Substitutions in a minibinder against an ImmA/IrrE family metallo-endopeptidase

The target is an ImmA/IrrE family metallo-endopeptidase from Lactiplantibacillus plantarum.

Target sequence: MNVQFNNLGSNIYGYNNNSHRIPMIVINNTIDERTQDGVCYHEIFHIRHHKGFNTQFFAINTTSFLSDDNETEANKFMLAMLKEEYGWSKQEDVLDFLDFFKLPHELASLI

Starting binder sequence: NLSQKEFLKTFRELDKSFDKLQNEIKKRGKATPSEERQIDNYDNAFDKLYKKFKASGGSFSAFA

Modelled complex:
């Protein structure tokens, strides 16, 4: 898998291109490193399970953040993977969890 | 039956080993016929893993 870090502006966390034998992920280099870990899991899920789709992970301040079932599933996978990787155990700390990864609080509905 | 924890662990292991293969192919610029078969085997493994999780009624929840 080819992973690149580029400035994507303020409206896109990352995107993927899975139309070739070696897929590509581009992660926004202007966001926090912990957020980038989440973005990577989100895009990896698309590459492995939503083959043939090129997707963009939009920042929360866009209207398309939770726009379809495929994005919702990728976000749920991302959150589950981050929780397991960092050993986060307290459910009442949902907003603290999201703040630690600098992820939008709108994701709380997926937790 | 496949739990979320088992799915995430197996996904991570498959992704890590598949990434190593893809990086070797990237360095050479082309897959060998053996490597093409390995790519197909990984793709099938990911598909089977996800289908098994969904067939068990699986849904991802960070704080289930």
């Amino acid at each position: 898998m080819n992973v690149q870090f580029n400035n994507l502006g303020s409206n896109i966390y990352g995107y993927n291109n899975n139309s070739h034998r070696i897929p590509m992920i581009v992660i926004n280099n202007t966001i926090d490193e912990r957020t980038q870990d989440g973005v990577c899991y989100h895009e990896i899920f698309h590459i492995r399970h939503h083959k043939g789709f090129n997707t963009q992970f939009f920042a929360i301040n866009t209207t398309s953040f939770l726009s379809d079932d495929n994005e919702t599933e990728a976000n749920k996978f991302m959150l589950a993977m981050l929780k397991e990787e960092y050993g986060w155990s307290k459910q009442e700390d949902v907003l603290d969890f999201l703040d630690f990864f600098k992820l939008p609080h709108e994701l709380a509905s997926l937790i | 039956n496949l739990s979320q924890k088992e799915f995430l662990k197996t996904f991570r292991e498959l992704d890590k080993s598949f990434d190593k293969l893809q990086n070797e192919i990237k360095k050479r610029g082309k897959a060998t016929p053996s490597e093409e078969r390995q790519i197909d085997n990984y793709d099938n493994a990911f598909d089977k893993l996800y289908k098994k999780f969904k067939a068990s009624g699986g849904s991802f929840s960070a704080f289930a």

All structures and effects on binding described here are computed estimates, not measurements.

1. The first variant put asparagine in place of Asp40, in the binder's second helix, and predicted binding was unchanged. Neither side chain made a lasting contact with the target, so removing the charge presumably cost little. The starting design remained the reference.

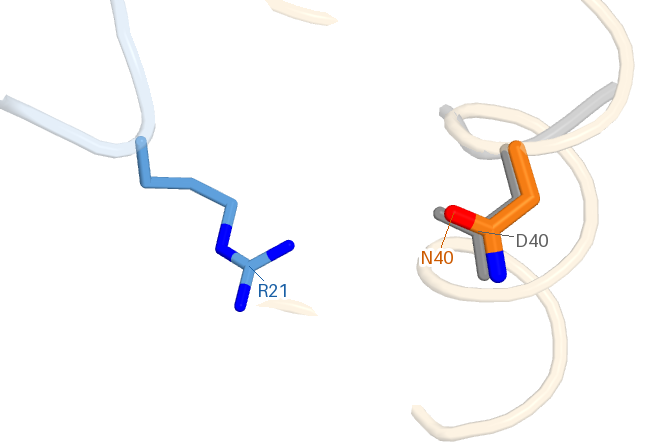
Asparagine in place of binder Asp40, near target Arg21, with the old side chain in gray, the new one in orange and the target in blue. In every panel, a dashed line is a polar contact in that particular model; the text goes by what most predictions agree on, which may be fewer bonds.

2. Glutamate in place of Gln22, in the first helix, together with asparagine in place of Asp43, in the second, gave a predicted gain. Glu22 kept the glutamine's hydrogen bond to the backbone of target Met1, lay against target Ile22 and Pro23, and added a salt bridge to target Arg48. Asn43 still rested against target Lys51 but gave up the aspartate's salt bridge. The new charge pair is a plausible source of the gain, although neither substitution was tried alone. Both were carried into the new reference.

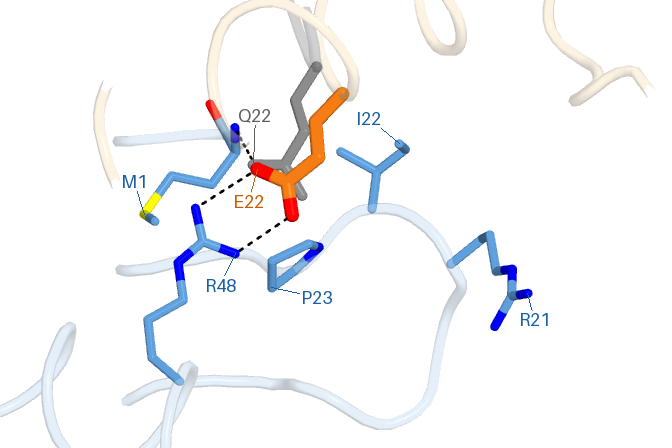
Glutamate in place of binder Gln22, with target Met1, Arg21, Ile22, Pro23 and Arg48.

3. With glutamate in place of Asn43, predicted binding stayed about the same. The asparagine had leaned on target Lys51, whereas the glutamate only grazed that residue and target Arg21. Binder Asp40 picked up a salt bridge to Arg21, but restoring an acid at position 43 brought no net benefit, and Asn43 stayed.

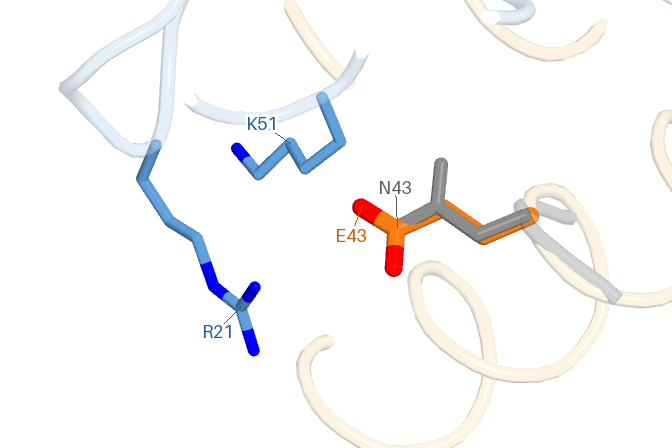
Glutamate in place of binder Asn43, with target Arg21 and Lys51.

4. Methionine in place of Phe46, in the second helix, and valine in place of Ala62, in the C-terminal loop, were disfavored by the calculation. Met46 kept the ring's contact with target Arg48 and also reached target His49. Val62 still met target Leu79 and Lys83 and added Ile111, but the alanine's backbone hydrogen bond to Lys83 disappeared, and binder Phe63 lost touch with target Val94. The branched valine may have displaced the loop, or the flexible methionine may have replaced the ring poorly. Neither was kept.

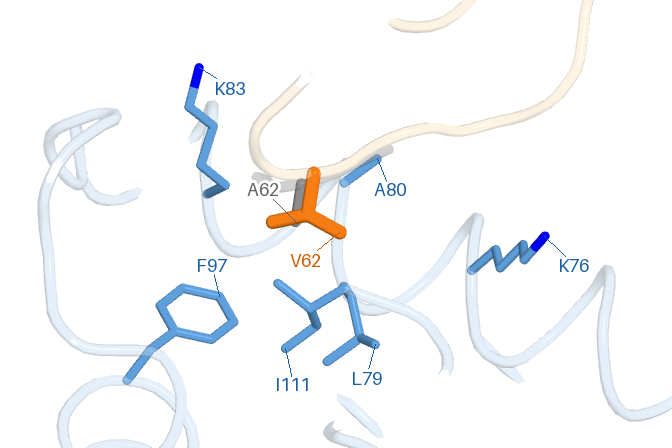
Valine in place of binder Ala62, with target Lys76, Leu79, Ala80, Lys83, Phe97 and Ile111.

5. Valine in place of Ile25, in the first helix, made no real difference to predicted binding. Both side chains lay against target Ile22, so one carbon fewer apparently sufficed for this hydrophobic contact. The reference kept its isoleucine.

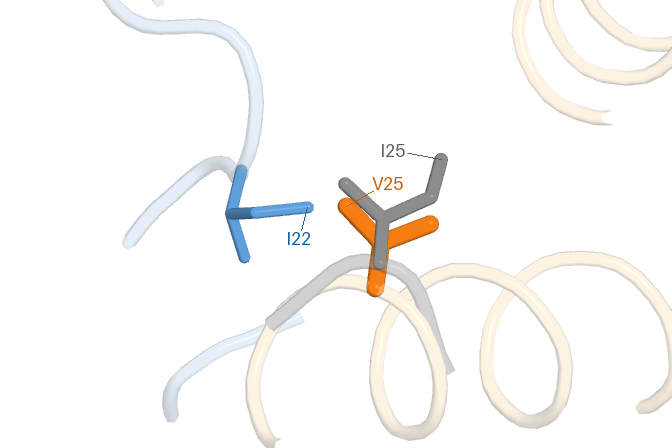
Valine in place of binder Ile25, with target Ile22.

6. Valines in place of both Phe7 and Phe18, in the first helix, produced a large predicted loss. In the reference, Phe7 had met target Phe77 and Phe18 had lain against target Arg48. The variant could not be placed reliably on the target, so its contacts are unknown. Valine has much less reach than phenylalanine and is a poorer helix former, and either property could have mattered at either position. The pair was dropped.

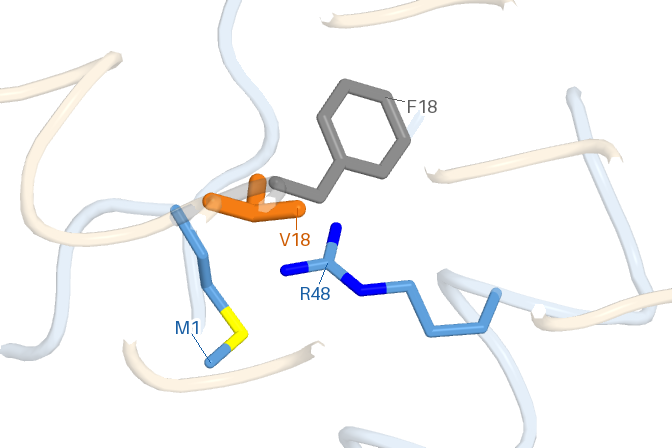
Valine in place of binder Phe18, with target Met1 and Arg48.

7. Aspartate in place of Glu36 and leucine in place of Phe46, both in the second helix, sharply reduced predicted binding. Yet Asp36 preserved the salt bridge to target Arg21, and Leu46 still contacted target Arg48. Binder Lys5 lost its contact with target Glu84, but that had also happened without penalty in variant 5. The contacts do not explain this result, and the reference stood.

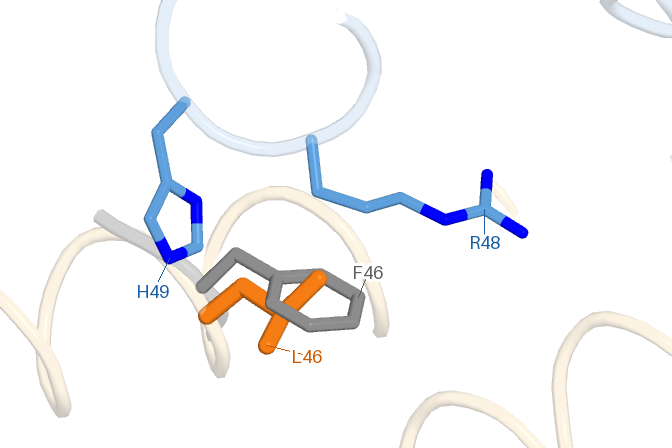
Leucine in place of binder Phe46, with target Arg48 and His49.

8. Serine in place of Phe11, combined with leucine in place of Ile25, was strongly disfavored by the calculation. Phe11, in the first helix, had nestled among target Ile44, Phe45, Arg48, His49 and Phe77, while Ile25 had touched only target Ile22. No trustworthy binding arrangement emerged for the variant. A small polar serine would leave that largely hydrophobic pocket empty, which makes it the likelier cause, though it was not isolated. Both substitutions were discarded.

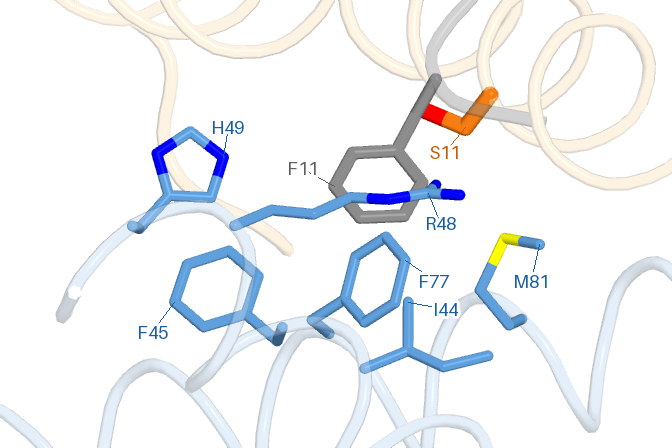
Serine in place of binder Phe11, with target Ile44, Phe45, Arg48, His49, Phe77 and Met81.

9. Phenylalanine in place of Leu8, in the first helix, led to a predicted loss. The leucine had fitted against Phe77, Ala80, Met81 and Glu84 along one target helix, and the ring retained all of these but Glu84. Binder Arg12 now reached Met81 and formed a salt bridge with Glu84, while binder Phe11 lost contact with target Phe45. The bulkier ring probably shifted how the helix sat, so that the extra salt bridge did not compensate. Leu8 was retained.

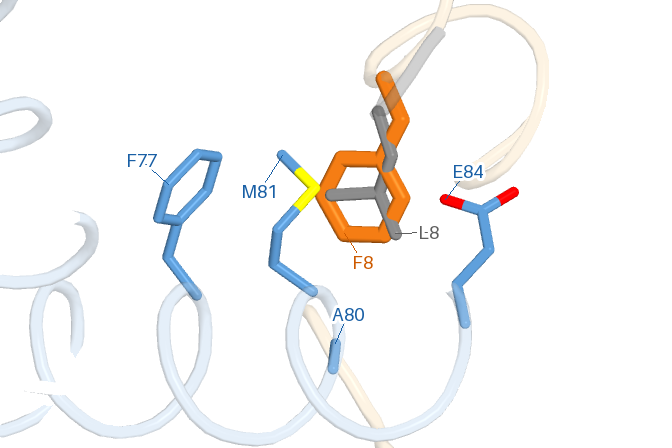
Phenylalanine in place of binder Leu8, with target Phe77, Ala80, Met81 and Glu84.

10. Valine in place of Ile25 returned alongside aspartate in place of Glu36, and predicted binding was essentially unchanged. Val25 again met target Ile22. Asp36 kept the salt bridge to target Arg21 and added a backbone hydrogen bond, and binder Asp40 also paired with that arginine. The reference was not replaced, but the tolerance of Asp36 here suggests that Leu46 was the main liability in variant 7.

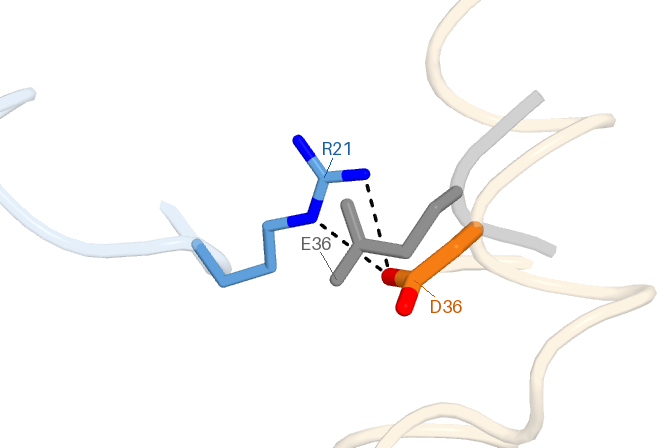
Aspartate in place of binder Glu36, with target Arg21.

11. For glutamate in place of Asp19 and arginine in place of Glu22, both in the first helix, predicted binding fell steeply. The original acids had each hydrogen-bonded to the backbone of target Met1, and Glu22 had paired with target Arg48. The variant's position on the target was too uncertain to interpret. Arginine would bring a positive charge near Arg48 and could not accept a hydrogen bond as glutamate does, but the longer Glu19 may also have contributed. Neither went forward.

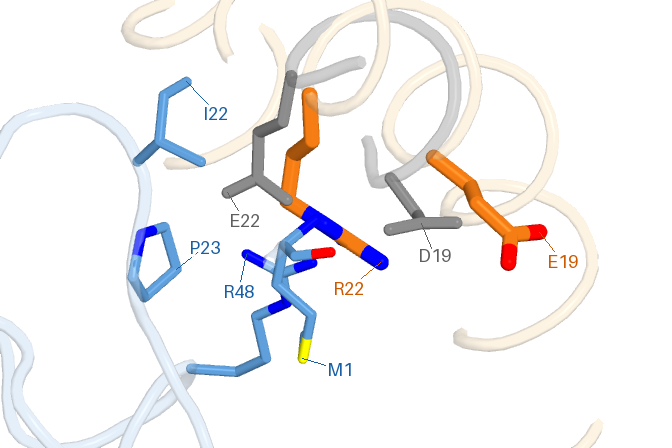
Arginine in place of binder Glu22 and glutamate in place of Asp19, laid onto the reference pose, with target Met1, Ile22, Pro23 and Arg48.

12. Methionine in place of Phe7, with tyrosine in place of Phe60, gave a large predicted loss. Both rings had contacted target Phe77, one from the first helix and one from the C-terminal loop, and Phe60 had also met target Phe45 and Lys76. The calculation found no dependable placement for the variant. Losing the ring at position 7 or pushing a hydroxyl into the aromatic cluster at position 60 could each account for this. Both phenylalanines stayed.

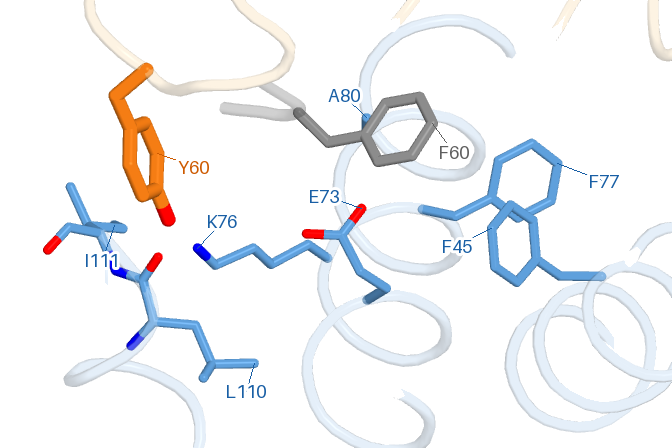
Tyrosine in place of binder Phe60, laid onto the reference pose, with target Phe45, Glu73, Lys76, Phe77, Ala80, Leu110 and Ile111.

13. Alanine in place of Asn23, in the first helix, and valine in place of Ala62 reduced predicted binding greatly. Asn23 had only brushed target Met1, and the alanine made no persistent contact. Val62 added contacts with target Phe97 and Ile111 but again lacked the backbone hydrogen bond to target Lys83. As in variant 4, binder Glu22 also lost contact with target Pro23. The recurrence casts suspicion on the valine, although it was never tested alone. The reference was left as it was.

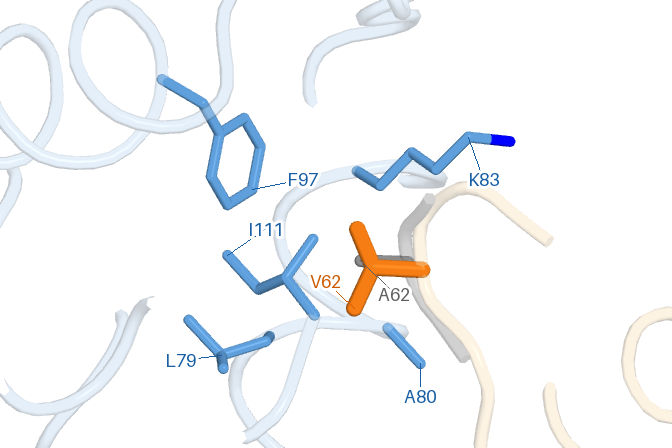
Valine in place of binder Ala62, with target Leu79, Ala80, Lys83, Phe97 and Ile111.

14. Aspartate in place of Phe63, in the C-terminal loop, was disfavored by the calculation. The ring had occupied a hydrophobic pocket formed by target Trp88, Val94, Phe97 and Ile111, whereas the aspartate merely skimmed target Lys83, Lys90 and Ile111. Burying a carboxylate is costly, and the nearby lysines apparently offered too little in exchange for the vacated pocket. Phe63 was kept.

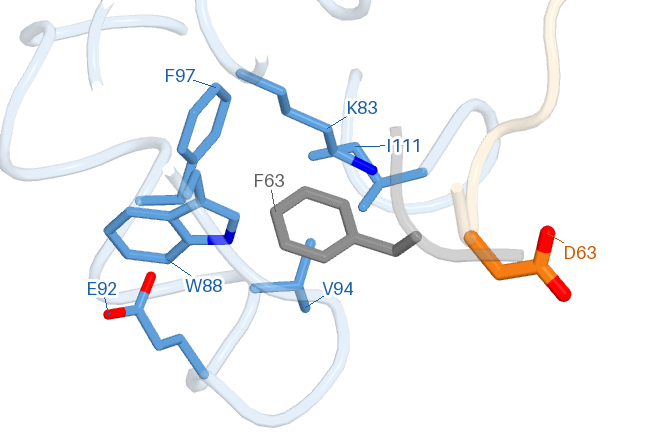
Aspartate in place of binder Phe63, with target Lys83, Trp88, Glu92, Val94, Phe97 and Ile111.

15. Glutamine in place of Asp15, in the first helix, improved predicted binding. The aspartate's salt bridge to target Arg48 became a hydrogen bond. Binder Glu22 also lost its salt bridge to Arg48 and its contact with target Pro23, and binder Phe11 no longer reached target Phe45, so the contacts alone do not account for the gain. Glutamine suits a helix better and is cheaper to strip of water, which may have outweighed those losses. This variant became the reference.

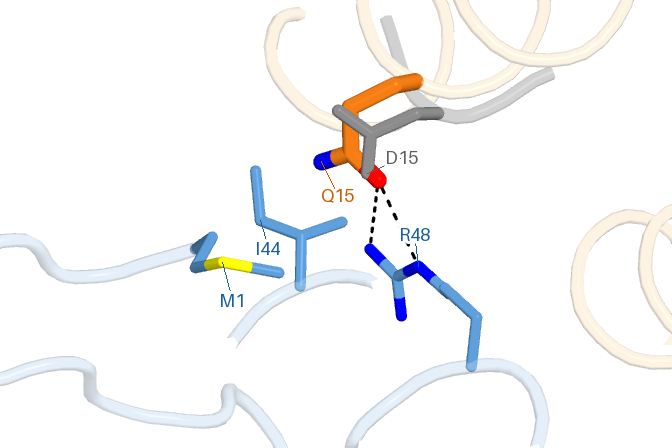
Glutamine in place of binder Asp15, with target Met1, Ile44 and Arg48.

16. Serine in place of Asp19 and aspartate in place of Lys26, both in the first helix, brought a large predicted loss. Position 19 made only marginal contact with target Met1 before and after. Lys26 had hydrogen-bonded to target Asn2 and lain against target Ile22, but the short aspartate scarcely reached Asn2. Losing the lysine's reach is the more visible explanation, though the serine cannot be cleared. Binder Glu22 regained its salt bridge to target Arg48 without rescuing the variant, and neither substitution was adopted.

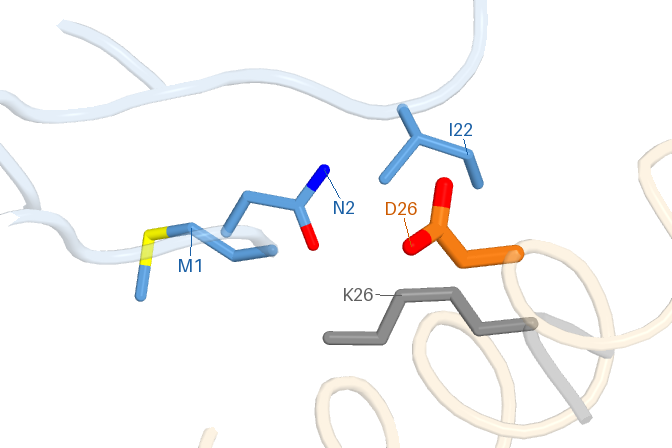
Aspartate in place of binder Lys26, with target Met1, Asn2 and Ile22.

The best design overall was variant 15, carrying Gln15, Glu22 and Asn43. Its interface was modelled with confidence, and its predicted binding was far better than that of the starting design.

Final binder sequence: NLSQKEFLKTFRELQKSFDKLENEIKKRGKATPSEERQIDNYNNAFDKLYKKFKASGGSFSAFA

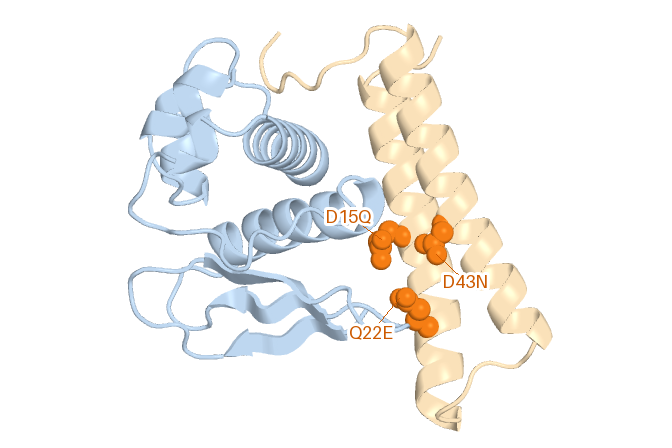
The final complex, with the target in pale blue, the binder in pale orange and the side chains that differ from the start as orange spheres.

Against this target, the predictions favor a large hydrophobic core, with binder Phe7, Phe11 and Phe60 gathered around target Phe77, Leu8 beside them, and Phe63 in the pocket at target Trp88. Single substitutions argue against a bulky ring at position 8 and an acid at 63. Paired substitutions, which are less conclusive, support keeping phenylalanine at binder positions 7, 11, 18, 46 and 60, with 18 and 46 lying against target Arg48, and keeping the small alanine at 62. Binder Tyr50 and Lys54 make polar contacts with target Glu73, but were never varied.

Around this core, the predictions favor neutral glutamine at binder position 15 to hydrogen-bond with target Arg48. They also support glutamate at 22 and lysine at 26 to engage the target's N-terminus, with Asp19 retained, and warn against reversing either charge, although these positions changed only in pairs. Position 25 accepts isoleucine or valine, position 36 appears to take either acid opposite target Arg21, and positions 40 and 43 tolerate an acid or an amide. Extra salt bridges were no dependable guide to predicted gains, and should not be bought at the expense of the hydrophobic fit.